# Side-chain changes in a minibinder against a P27 family terminase small subunit

The target is a bacterial phage terminase small subunit of the P27 family.

Target sequence: MCRMNAAMKEQHFSRINDERARRVYDYLCASCELREGGLTDADQMLVYDYAYAEQVKQQLQDDIKARGIGREYTNGRQKYWQDNKSVPQLRAYCDQQRKTLAELRLTPTSRKAAALDLDDDFATY

Starting binder: QSFKDLSKFDQIDIYLPLALSVKSALEELKENGDDGEDSKKIRKILKKILKYLIRKANELMDIIMENGGDDDFQNQ

Folding the sequences together gives this model.
């Protein structure tokens, strides 16, 4: 069974300081250890990408809460709309996380498929 | 009662280490090569327990990943 690489985790946690993001990291690593294939170094790098994005998303959400999705302002006789760029960037990180989770085989669909494999042992009796 | 006061992350911190321990026990039993009837029964029971723990962890993971692990979801 592949297990967490402690040196990689130490390096990753030098860049992830948010407690929630660190817990997500540990949780995804454990999920990889439980599923078929175990936790490889490549998996752990993807877990880092996911957890780091979780940290950045929190900052983007805070910015959107503070500034909203955009603001109207006046320059001379014209009105302008300026979008808060944190909104599209938040969506980009969400999309990246969805793809990363699929590569890790930890989407809800993948996790349900793994649970059905355990059921085969119980269904034969 | 005190378990209900735990956040979703705190609850999953109980289920996941337990699931890993059960999986490790299953792997040790398999590696020992004991194909006796009692060993087969123990492995079946451990697999059932492991399935339950994984299902609970997956339910919590879905909530945490979708909603950010907010304690406000305890009533959902």
């Amino acid at each position: 069974m592949c297990r967490m690489n402690a040196a990689m985790k130490e390096q990753h946690f030098s860049r992830i300081n948010d407690e929630r993001a660190r817990r997500v990291y540990d949780y995804l690593c454990a999920s990889c250890e439980l599923r078929e294939g175990g936790l490889t170094d490549a998996d752990q790098m993807l877990v880092y990408d996911y957890a780091y994005a979780e940290q950045v998303k929190q900052q983007l959400q805070d910015d959107i809460k503070a500034r909203g999705i955009g603001r109207e302002y006046t320059n001379g006789r014209q009105k302008y709309w300026q979008d808060n760029k944190s909104v599209p960037q938040l969506r980009a990180y969400c999309d990246q996380q969805r793809k990363t989770l699929a590569e890790l085989r930890l989407t809800p669909t993948s996790r349900k498929a793994a649970a059905l494999d355990l059921d085969d042992d119980f269904a034969t009796y | 009662q005190s378990f209900k006061d735990l956040s979703k992350f705190d609850q999953i911190d109980i289920y996941l280490p337990l699931a890993l321990s059960v999986k490790s026990a299953l792997e040790e039993l398999k590696e020992n090569g004991d194909d006796g009837e009692d060993s087969k029964k123990i492995r079946k029971i451990l697999k059932k327990i492991l399935k339950y723990l994984i299902r609970k962890a997956n339910e919590l993971m879905d909530i945490i990943m979708e909603n950010g692990g907010d304690d406000d979801f305890q009533n959902q």

All structures and binding effects described here are computed by structure prediction, not measured at the bench.

## Contacts along the two binder helices

The first mutant combines E27D in binder helix 1 with K51P in helix 2, and the modelled interaction is essentially unchanged. Binder residue 27 only grazes target M1 in either form. K51 lies against target L118, D119 and F122 and forms a salt bridge with D119, whereas proline retains only the F122 contact. New contacts elsewhere, including a hydrogen bond from binder S24 to target R3, may offset the loss. The starting design remains the parent sequence.

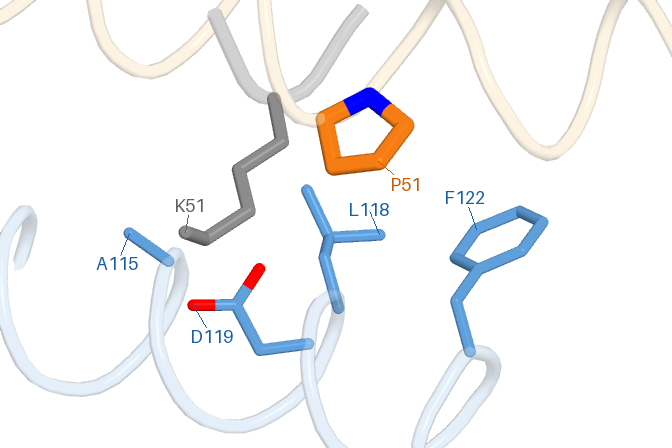
K51P beside target A115, L118, D119 and F122, with the old side chain in gray, the new one in orange and target residues in blue. Throughout, dashed lines are the polar contacts of just the one model drawn; the text counts only contacts that most of the models share.

With I12E, in helix 1, the modelled interaction gets weaker. Isoleucine rests against target Y27, while the glutamate mutant cannot be placed with confidence. A charged carboxylate is probably a poor partner for the aromatic ring.

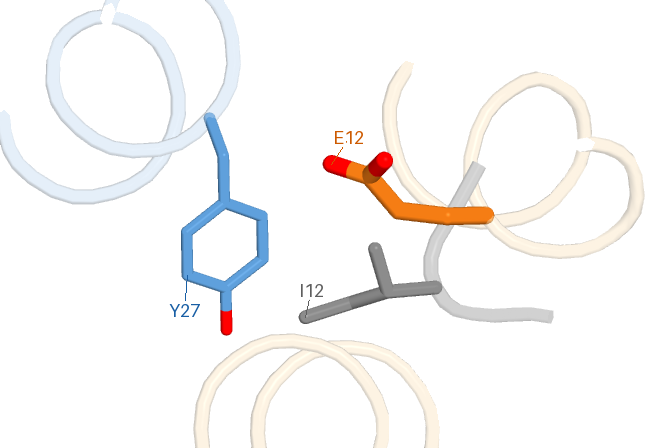
I12E beside target Y27.

A19F, further along helix 1, makes the modelled interaction much weaker. The alanine methyl group sits against target L34, and with phenylalanine no reliable binding arrangement emerges. Both residues are hydrophobic, so the likely problem is a lack of room for the ring.

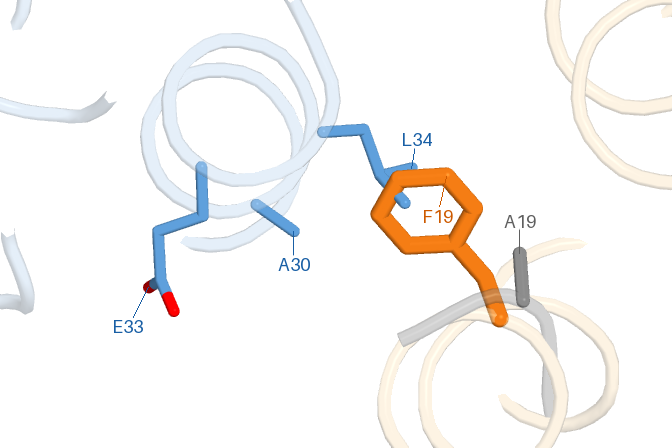
A19F laid onto the earlier design's pose, with target A30, E33 and L34.

The modelled interaction holds about level with I64Y, in helix 2. A backbone hydrogen bond to target R20 gives way to packing against that arginine, and the binder shifts. Binder N58 gains a hydrogen bond to target Y27 but loses its backbone bond to target R111. The exchanges appear to cancel, and the change is not retained.

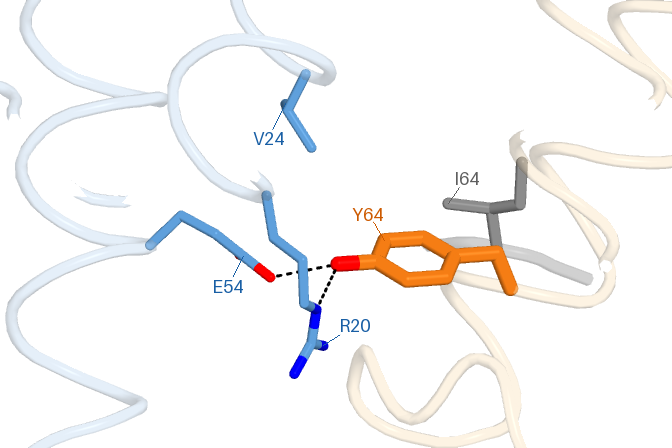
I64Y with target R20, V24 and E54.

## Helix 1 opposite target R23 and Y27

I12V makes the modelled interaction much stronger and becomes the parent sequence. Valine, one carbon smaller, only brushes the target Y27 ring on which isoleucine rests. The binder moves, with its N58 again trading the backbone bond to target R111 for a hydrogen bond to Y27. The smaller residue may let the helices settle more favorably, but I64Y produces the same trade without benefit, so the contacts do not fully explain the gain.

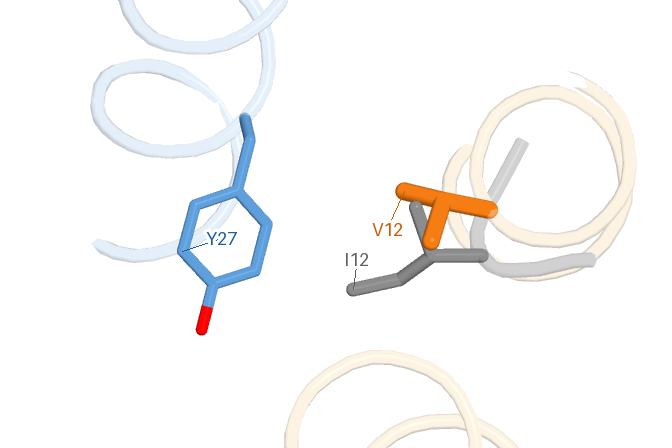
I12V beside target Y27.

At the next position, D13E strengthens the modelled interaction further and is carried forward. Both acids form a salt bridge with target R23, and binder F9 loses its packing on target R20. The extra methylene of glutamate may allow the carboxylate to reach the arginine with less strain.

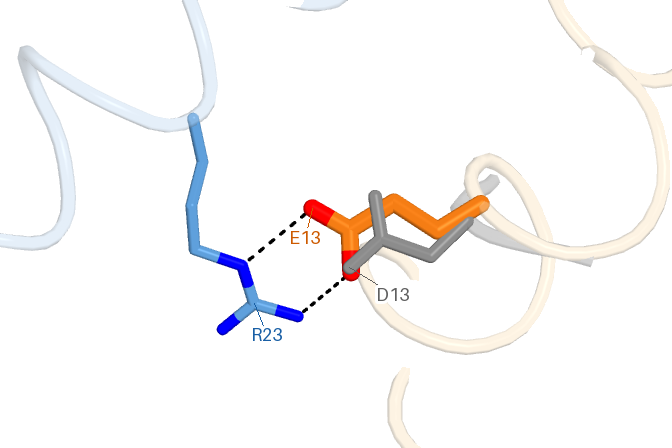
D13E beside target R23.

Under V12F the modelled interaction gets much weaker. The light contact of valine with target Y27 gives way to a complex with no dependable pose. Taken with I12E, this suggests that position 12 accommodates a modest aliphatic group but neither a large ring nor an acid.

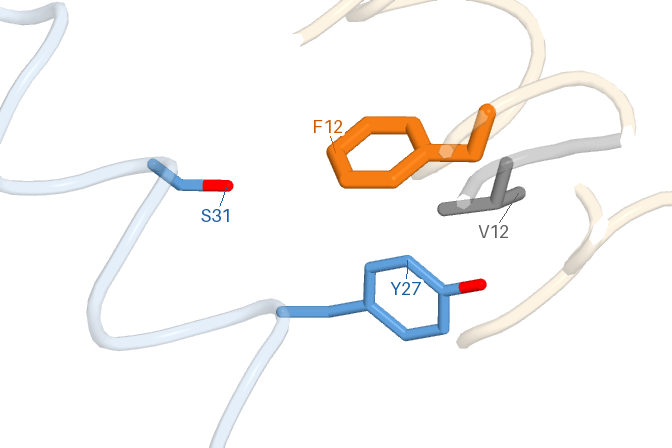
V12F with target Y27 and S31.

D10Q, also in helix 1, weakens the modelled interaction. Aspartate forms a salt bridge with target R23, which the neutral glutamine hardly reaches. The arginine appears to benefit from having an acid at binder position 10 as well as at 13.

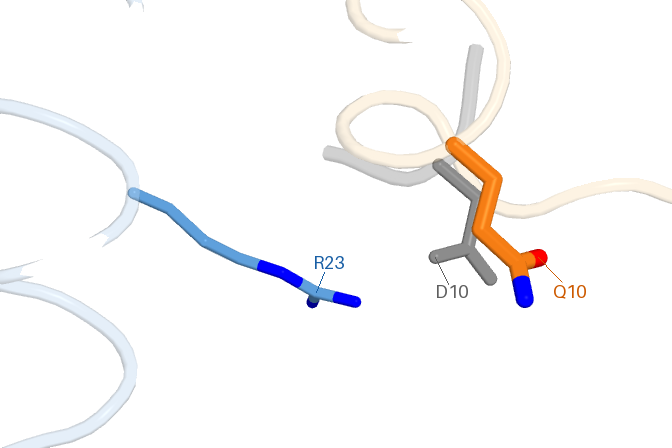
D10Q beside target R23.

The next mutant pairs V12I with S24A, and the modelled interaction gets stronger, making this the parent sequence. The restored isoleucine now contacts target Y27 as lightly as valine does, and binder residue 24 has no consistent partner as serine or alanine. Elsewhere, binder F9 regains target R20, binder K23 meets target M1, and binder K40 meets target Y125. Alanine generally favors helices and might steady helix 1, but neither change can be credited alone. Position 12 evidently does not require valine in this background.

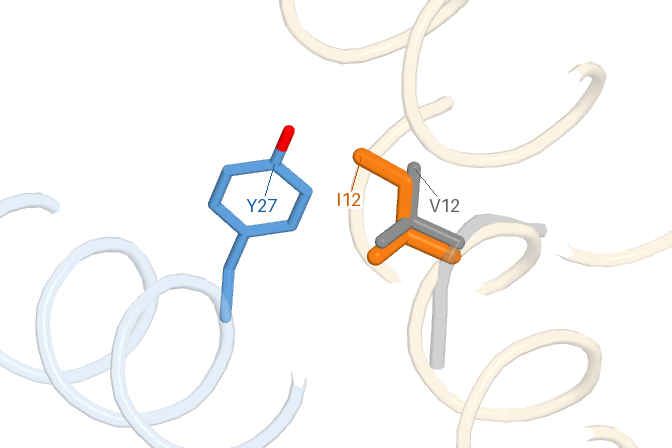
V12I beside target Y27.

## Helix 2 and the surface around target V24 and Y27

N58H, in helix 2, leaves the modelled interaction much as it is. Like asparagine, histidine forms a hydrogen bond with target Y27 and lies against target R111, and its ring adds packing on Y27. Binder K40 and R43, however, lose their packing on target Y125. Either polar side chain seems to serve here, and the parent sequence keeps asparagine.

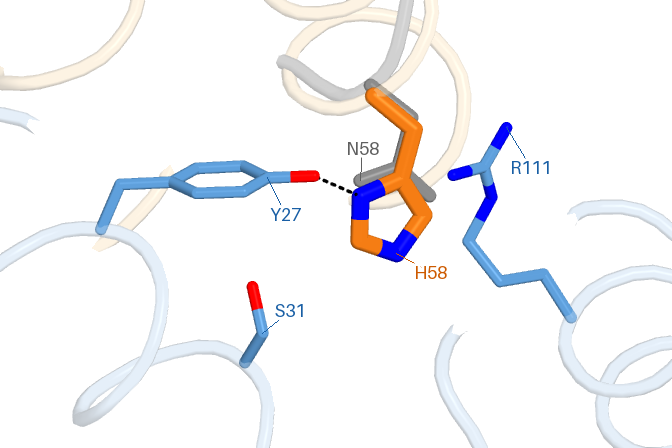
N58H with target Y27, S31 and R111.

When F9N in helix 1 is combined with K44M in helix 2, the modelled interaction gets much weaker. F9 covers target R20, R23 and V24, whereas asparagine forms hydrogen bonds with target Y27. Binder residue 44 goes from no stable contact to a glancing one with target F122. The binder is displaced, and its D10 and E13 both lose their salt bridges to target R23. Removing the aromatic anchor is the more plausible cause, although the changes are not tested separately.

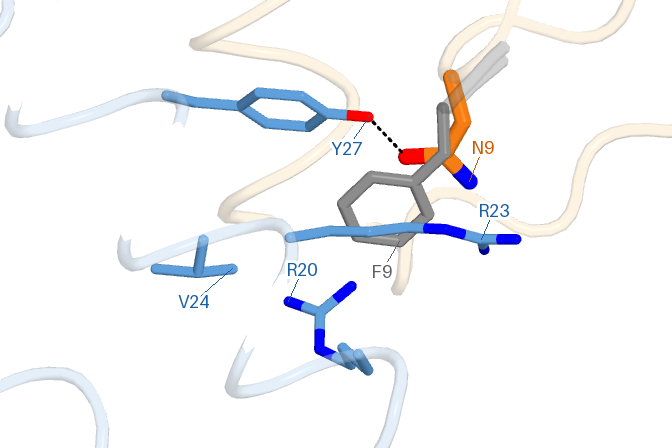
F9N with target R20, R23, V24 and Y27.

The modelled interaction also falls sharply with M61G, in helix 2. Methionine packs against target Y27, but glycine makes only marginal contact with Y27 and R111. The binder repositions, bringing its I12 and M65 onto Y27 while its I54 leaves target L34 and its K40 and R43 lose their packing on target Y125. Glycine probably both empties a hydrophobic space and loosens the helix.

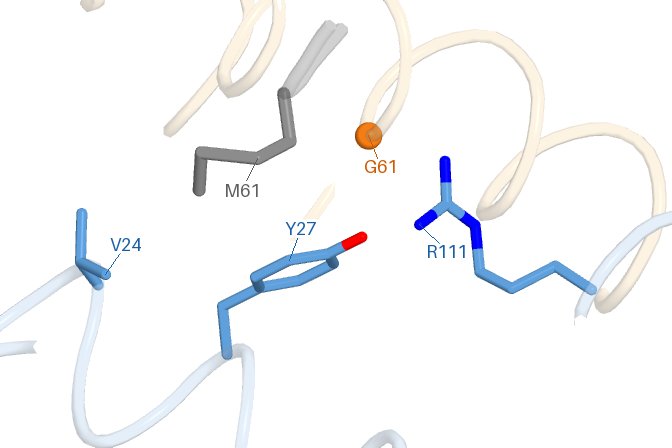
M61G with target V24, Y27 and R111.

F9Y together with I64Y gives a much weaker modelled interaction. Binder Y9 contacts target R23 and forms a hydrogen bond with its backbone, but gives up the packing of phenylalanine on target R20 and V24. Where binder I64 only skims R20, Y64 packs on R20 and R23 and forms a hydrogen bond with R23. The salt bridges from binder D10 and E13 disappear, suggesting that the tyrosines compete with the acids for this arginine. I64Y alone is neutral in an earlier parent sequence, which points toward F9Y or the combination without deciding between them.

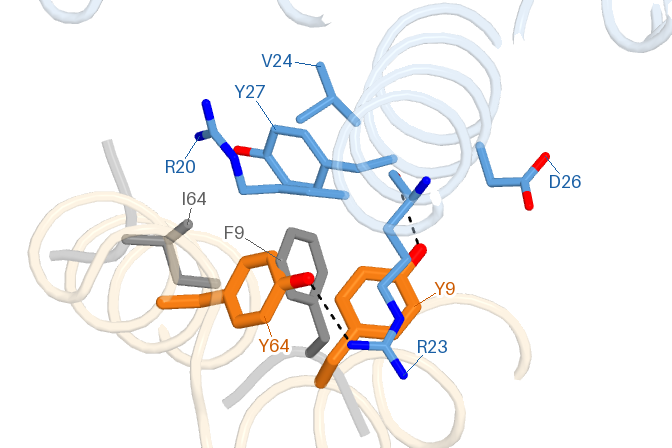
F9Y and I64Y with target R20, R23, V24, D26 and Y27.

## The binder loop and the target arginines R20 and R23

E13V, in helix 1, leaves the modelled interaction much weaker. Valine cannot reproduce the salt bridge of glutamate with target R23, and the position of the binder becomes uncertain. Its branched side chain is also less suited to a helix, which may add to the cost.

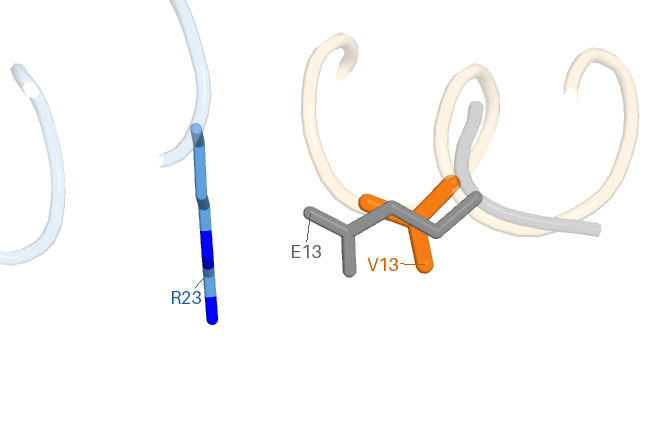
E13V beside target R23.

In the loop after helix 2, D71L greatly weakens the modelled interaction. Aspartate has no lasting target contact, whereas leucine packs on target R20. The binder shifts, its I12 settling on target Y27 and its M65 leaving target E54. The new contact may pull the binder out of register, or the acid may offer longer-range attraction to the target arginines, but the contacts alone do not establish a cause.

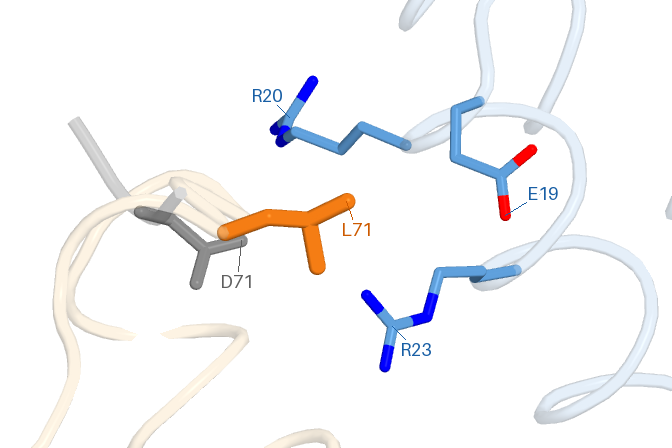
D71L with target E19, R20 and R23.

R43V in helix 2, combined with G68E in the loop, produces no appreciable change in the modelled interaction. Binder R43 packs on target Y125 and forms a hydrogen bond with it, while valine only grazes target F122. Binder residue 68 exchanges a faint contact with target R20 for packing and a hydrogen bond with target Q61. Gain and loss may balance, or both sites may matter little, and neither change is kept.

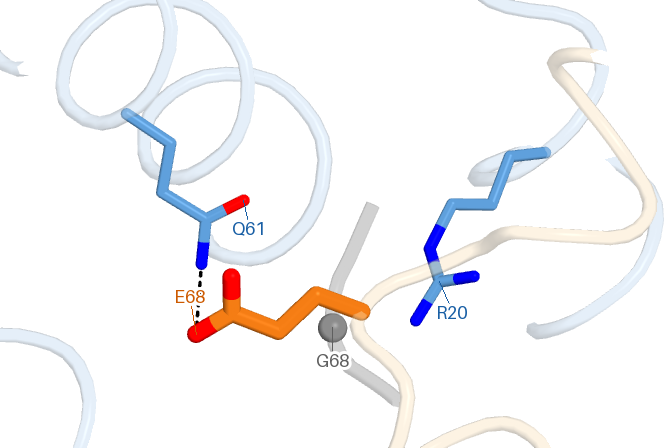
G68E with target R20 and Q61.

With D10L and E13A together, the modelled interaction gets weaker. Both salt bridges to target R23 vanish, and neither replacement holds a steady target contact. A new salt bridge from binder D5 to target R20 may compensate in part. The decline is milder than with E13V alone, so lost charge is probably not the whole explanation for that mutant.

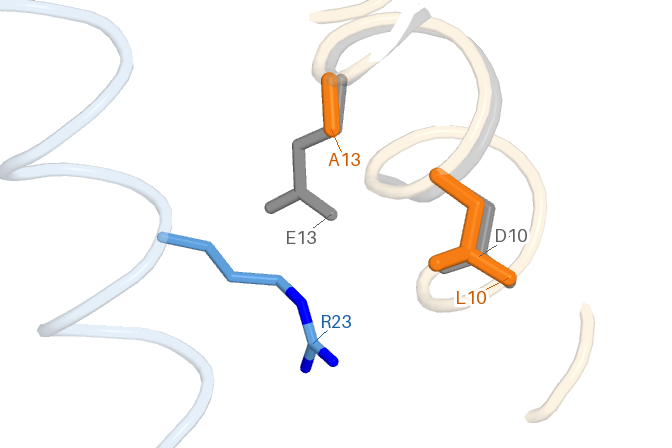
D10L and E13A beside target R23.

## What the target favors

The best design is the parent sequence established by V12I and S24A. Because position 12 returns to isoleucine, it differs from the start only by D13E and S24A, yet its modelled interaction is much stronger and its interface is confidently predicted.

Final binder: QSFKDLSKFDQIEIYLPLALSVKAALEELKENGDDGEDSKKIRKILKKILKYLIRKANELMDIIMENGGDDDFQNQ

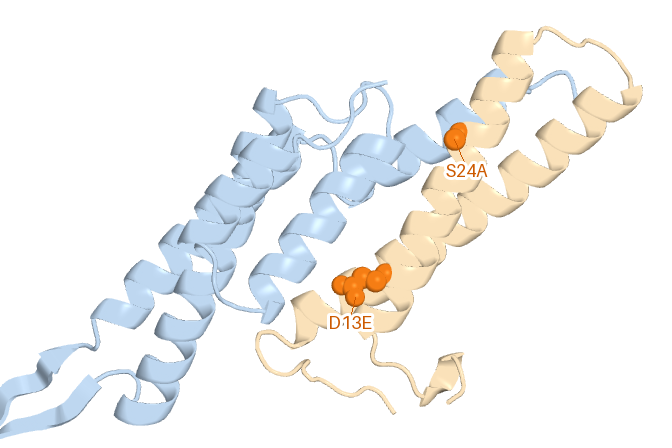
The final complex, with the target in pale blue, the binder in pale orange and side chains that differ from the start as orange spheres.

The predictions favor acids at binder positions 10 and 13 to engage target R23, with glutamate preferred over aspartate at 13. Beside them, phenylalanine at binder position 9 covers target R20, R23 and V24. Target Y27 is well served by methionine at binder position 61, a hydrogen-bonding asparagine or histidine at 58, and valine or isoleucine at 12. Binder position 19, against target L34, appears to need a small residue such as alanine.

Binder L16, L20, K23 and I54 extend the interface across target Y27 to L34, binder D62 pairs with target R111, and binder M65 lies on target V24 and E54, but none of these is tested by a change. The contacts of binder R43 and K51 with the C-terminal region of the target seem more replaceable, on the evidence of paired changes only.

The predictions disfavor large rings at binder positions 12 and 19, an acid at 12, glycine at 61 and leucine at 71. They also argue against neutralizing the partners of target R23, or introducing polar groups around binder position 9 that gain hydrogen bonds at the expense of those salt bridges.